Reshaping a nanobody against an enterococcal nucleotidyltransferase family protein

Our target is a nucleotidyltransferase family protein from Enterococcus innesii, or possibly one domain of it: MMYTLTEIKQIVLPIAKKYGVAEMYLFGSYARGEADEQSDLDFAVKEDASGYLIDHYFSFVEELETAFQKEIDLIFLDSVNESATRFANRFAPRFEKDKVKVA

Our starting binder is this nanobody: QVQLVESGGGLVQPGGSLRLSCAASRSLSDFITLGWYRQAPGKERESVASHIPGGMAIYADSVKGRFTISRDNAKNTVYLQMNSLKPEDTAVYYCTTKDPFETGRSWGQGTQVTVSS

Let's look at the site, numbering each chain sequentially rather than by an antibody scheme. The target offers a hydrophobic surface that includes I54, Y57, F58, I75, F76, V80, F87 and F91. Nearby lie its acidic D40 and D73 and its basic R86 and R90. Every structure and outcome you will meet is a model's prediction, and none has been measured. We compare each variant with the reference, meaning the best design so far.

We begin in the binder's CDR1, where S29Y leaves us with a binder predicted to be about as good. The serine rests against target R86. The tyrosine variant has no reliable pose, so we cannot say what the ring touches, and we keep the serine.

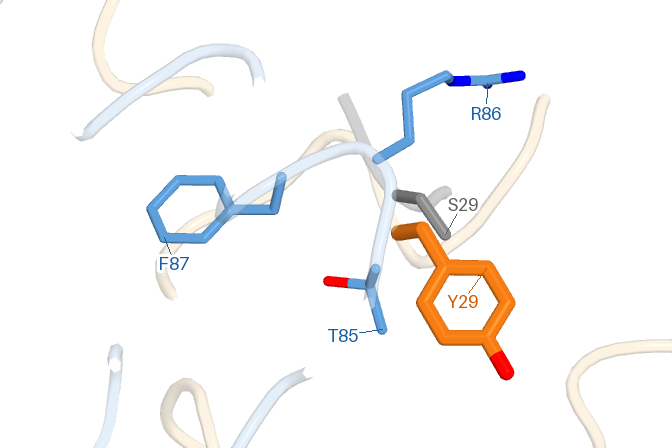
S29Y near target T85, R86 and F87, with the old side chain in gray, the new one in orange and target residues in blue. Each close-up shows one of several predicted models, with close polar atoms joined by dashes; the text follows the consensus of the predictions, so the two can differ.

Next, P53L in CDR2 seems to help predicted binding. Proline touches target V80 and F87. Leucine keeps both, reaches S79 and F91, and makes a backbone hydrogen bond to S79. Binder D30 loses its bonds to target R86 and R90, but a fuller fit against the hydrophobic surface probably outweighs that. This becomes the reference.

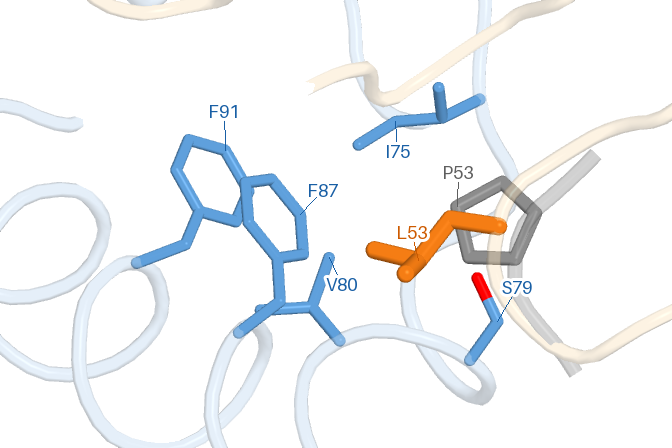
P53L with target I75, S79, V80, F87 and F91.

With M56I, also in CDR2, the computed affinity far exceeds that of the reference. Methionine lies against target I54 and F76, and isoleucine only against F76, while binder L53 now reaches target I75. Those contacts hardly explain so large a gain, though a compact, branched hydrocarbon may seat the loop better. We carry it forward.

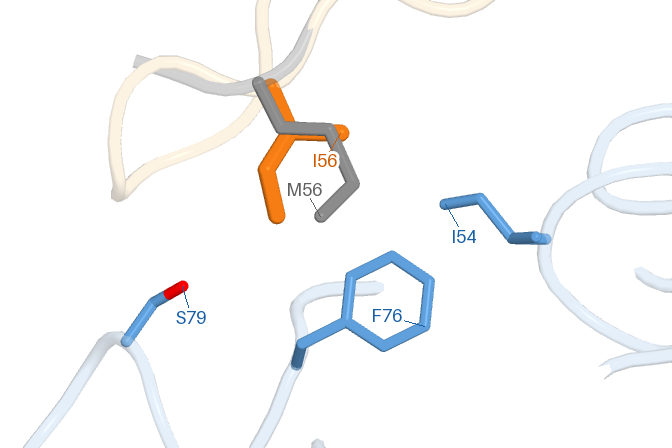
M56I with target I54, F76 and S79.

Over in CDR3, F101G makes for a weaker binder in the model. The phenylalanine lies against target F91 and R94, whereas glycine merely grazes target R32. Removing the ring presumably costs useful packing and may loosen the loop, so it stays.

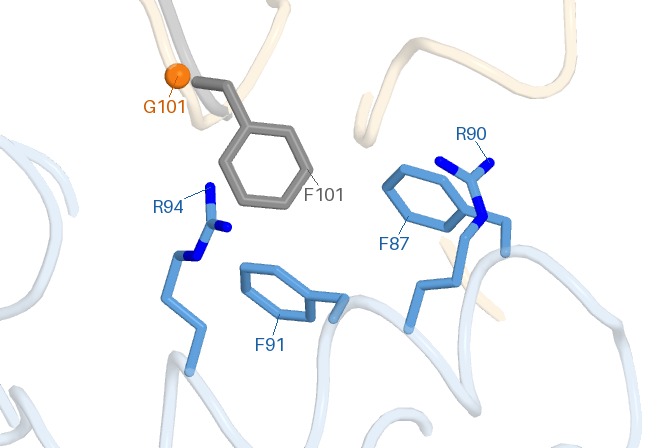
F101G with target F87, R90, F91 and R94.

Along the same loop, G104R appears to improve predicted binding. The glycine backbone hydrogen bonds to target D40. Arginine instead leans on target Q38, and the backbones of binder T103 and R105 take over the bonding to D40. Binder R45, in the framework, also gains a salt bridge to target E71. The benefit may therefore come from how the neighbors settle along this acidic edge. We adopt the swap.

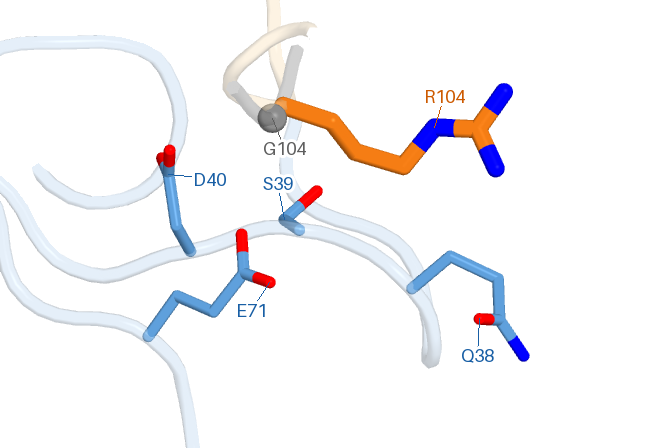
G104R with target Q38, S39, D40 and E71.

Back in CDR2, the modelled affinity with I56F trails that of the reference. Both side chains sit against target F76, so the contacts offer no explanation. Perhaps a broad, flat ring fits here less neatly than isoleucine.

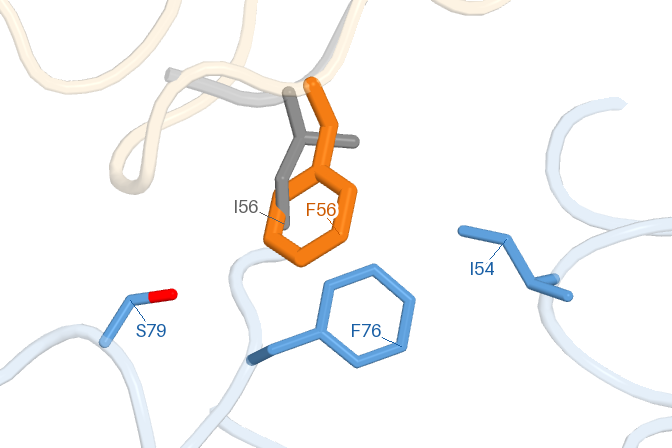
I56F with target I54, F76 and S79.

P100L, in CDR3, leaves the binder weaker by prediction. Proline touches target F87 and F91, but leucine holds only F91, and binder F101 comes away from target R90 and F91. New polar contacts to target D73 and E71 do not make up the difference. Proline's rigidity probably helps position the ring next door.

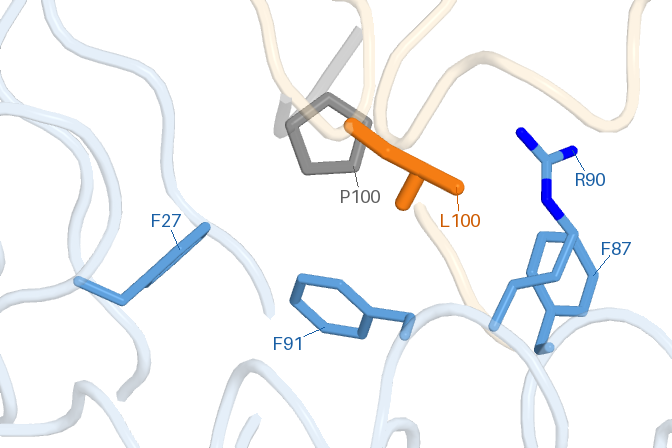
P100L with target F27, F87, R90 and F91.

In CDR1, D30W seems not to matter much for computed binding. Aspartate forms a salt bridge with target R90 in the current reference, and tryptophan lies against that same arginine. One interaction may simply replace the other. With no clear gain, we keep aspartate.

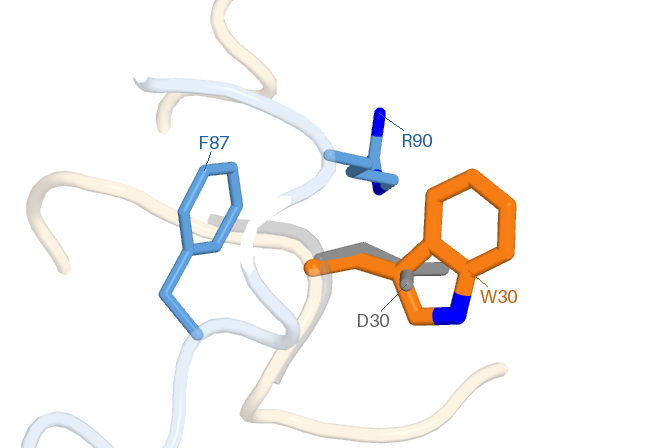
D30W with target F87 and R90.

One residue along, F31Y gives a predicted affinity far below the reference. Phenylalanine only brushes target F87, while tyrosine presses against it and hydrogen bonds to target R90. That sounds attractive, but binder I32 loses its hold on target F27, I75 and F87. The new bond apparently comes at the expense of more valuable packing.

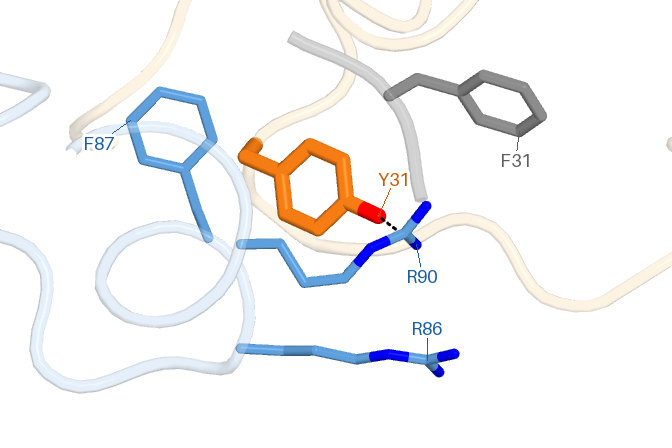
F31Y with target R86, F87 and R90, the old binder superimposed on the new pose.

Changing that neighbor itself, I32Y, yields a much weaker binder in the model. Isoleucine nestles among target F27, I75, F87 and F91. Tyrosine retains only I75 and F87, which suggests that its long, polar-tipped ring cannot settle into the same space.

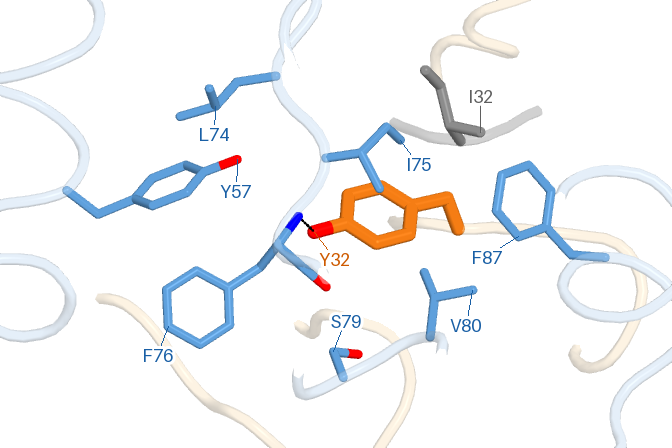
I32Y with target Y57, L74, I75, F76, S79, V80 and F87.

Returning to CDR2, I56T looks very harmful to predicted binding. Isoleucine's contact with target F76 disappears, and threonine scarcely reaches target I54. Threonine is branched too, but smaller and polar. Taken with methionine and phenylalanine, it suggests that this position needs both hydrophobicity and the right shape.

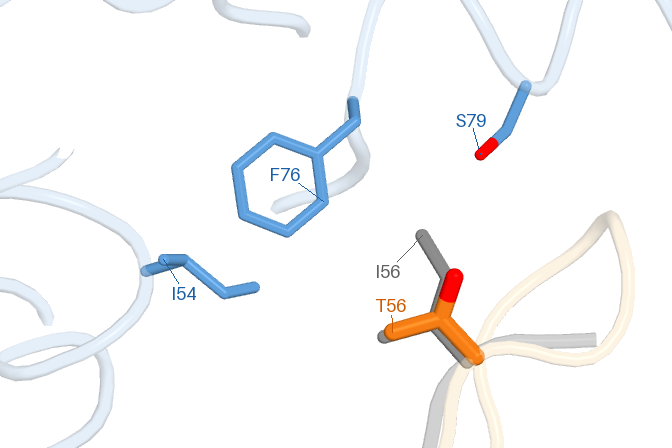
I56T with target I54, F76 and S79.

With S29F in CDR1, the expected affinity falls well short of the reference. Serine now just skims target F87. Phenylalanine rests on target R86, while binder F101 loses target F91. Tyrosine made little difference here, albeit in the starting design and with an uncertain pose, so we cannot simply blame ring size. The distant loss of packing may contribute.

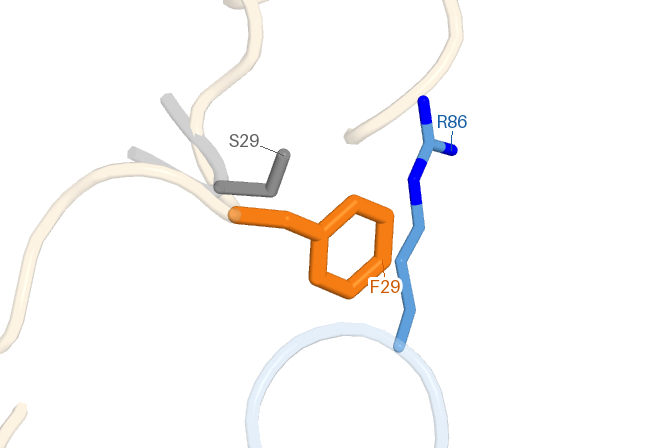
S29F with target R86.

G54N, in CDR2, leaves us a weaker predicted binder. Glycine is barely in contact with target S79. Asparagine sits against it, and binder S29 gains a hydrogen bond to target R86. These added contacts don't explain the decline; the loop may favor a backbone shape that glycine adopts most easily.

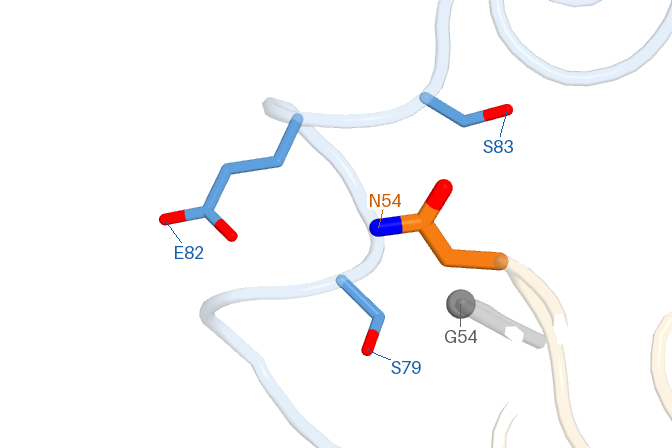
G54N with target S79, E82 and S83.

Further along CDR2, I58Q seems to hurt modelled binding badly. Binder I58 lies across target I54, Y57 and F58. Glutamine keeps the aromatic pair but loses I54, and binder F101 parts from target F91. A polar amide is probably a poor match for so oily a patch.

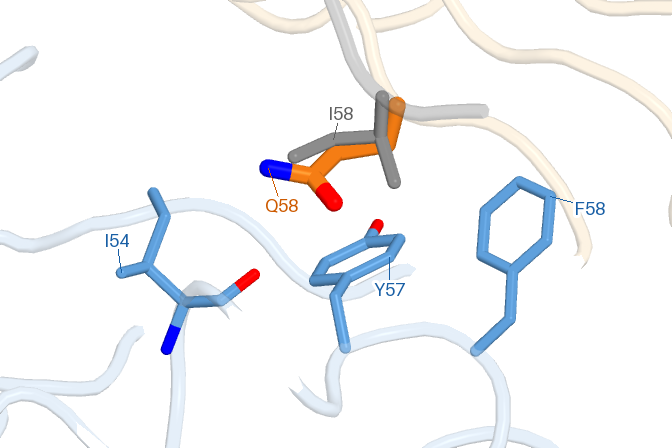
I58Q with target I54, Y57 and F58.

The computed affinity with G54H, again in CDR2, lags far behind the reference. Where glycine grazes target S79, histidine reaches target F87. Binder L53 loses its hydrogen bond to S79 and its contact with target F91, and the bridge from binder R45 to target E71 goes too. As with asparagine, adding a side chain seems to disfavor the loop's fit, here more severely.

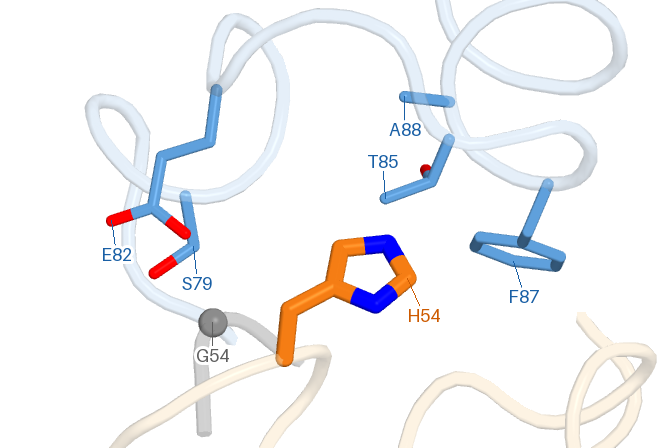
G54H with target S79, E82, T85, F87 and A88.

In the same loop, I52E produces a binder predicted to be far weaker. Isoleucine rests on target Y57 and F76, while glutamate makes only glancing contact with target Y57, L74 and I75. Binder L53 also lets go of target I75, S79 and F91. A charge is costly to strip of water, which likely explains the disruption on this nonpolar surface.

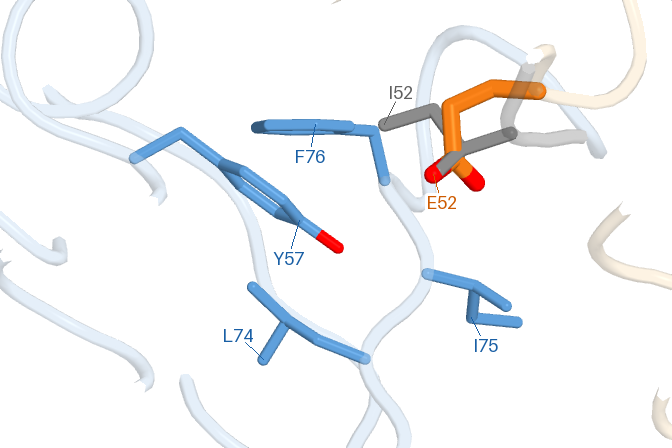
I52E with target Y57, L74, I75 and F76.

Next door, L53I appears to make little difference to predicted binding. Isoleucine keeps target I75, F91 and the backbone hydrogen bond to S79, but gives up leucine's packing against S79, V80 and F87. The retained contacts may be the ones that matter most, and proline lacked them. We stay with leucine.

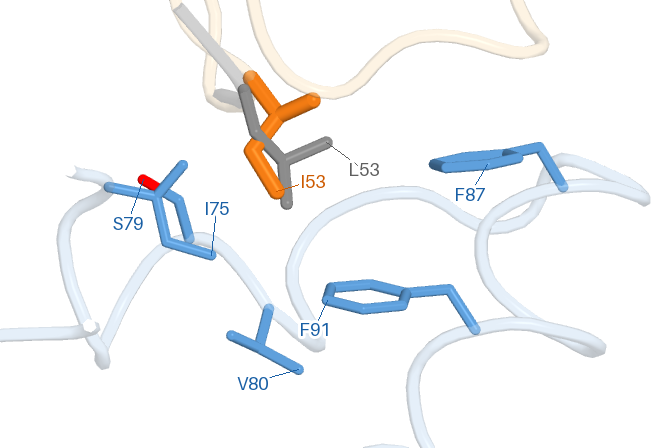
L53I with target I75, S79, V80, F87 and F91.

With K98R in CDR3, the modelled affinity roughly equals that of the reference. Lysine forms salt bridges with target D40 and D42 and lies against D73. Arginine keeps all that and bridges to D73 as well, while binder L53 loses target V80. Either positive side chain seems to satisfy this acidic cluster, and lysine remains.

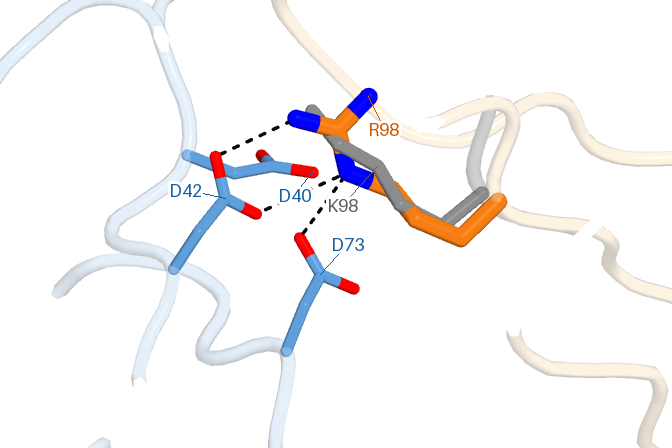
K98R with target D40, D42 and D73.

Our best design, then, carries P53L, M56I and G104R. It has a confidently modelled interface and is predicted to bind far better than the start: QVQLVESGGGLVQPGGSLRLSCAASRSLSDFITLGWYRQAPGKERESVASHILGGIAIYADSVKGRFTISRDNAKNTVYLQMNSLKPEDTAVYYCTTKDPFETRRSWGQGTQVTVSS

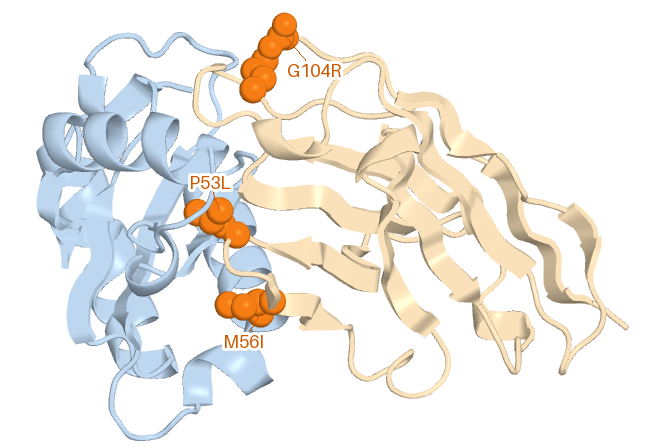
The whole final complex, with the target in pale blue, the binder in pale orange and side chains that differ from the start as orange spheres.

So what does this target want? Above all, the predictions favor well-fitted hydrocarbon side chains on its hydrophobic surface. That means isoleucine at binder positions 32, 52, 56 and 58, and leucine or isoleucine at 53, together covering target F27, I54, Y57, F58, I75, F76, F87 and F91. They also favor binder P100 and F101, a rigid residue and a ring set against the target helix that bears F87 and F91.

Along the target's acidic edge, they favor lysine or arginine at binder position 98, facing D40, D42 and D73, and arginine at 104, with the neighboring backbone bonded to D40. Binder position 30 is more forgiving, accepting aspartate or tryptophan.

Within the binder, they argue against polar or charged residues at 52, 56 and 58, aromatic rings at 32 and 56, tyrosine at 31, phenylalanine at 29, and giving up the glycine at 54. A new contact is worth little in these models if it unseats the hydrophobic packing around it.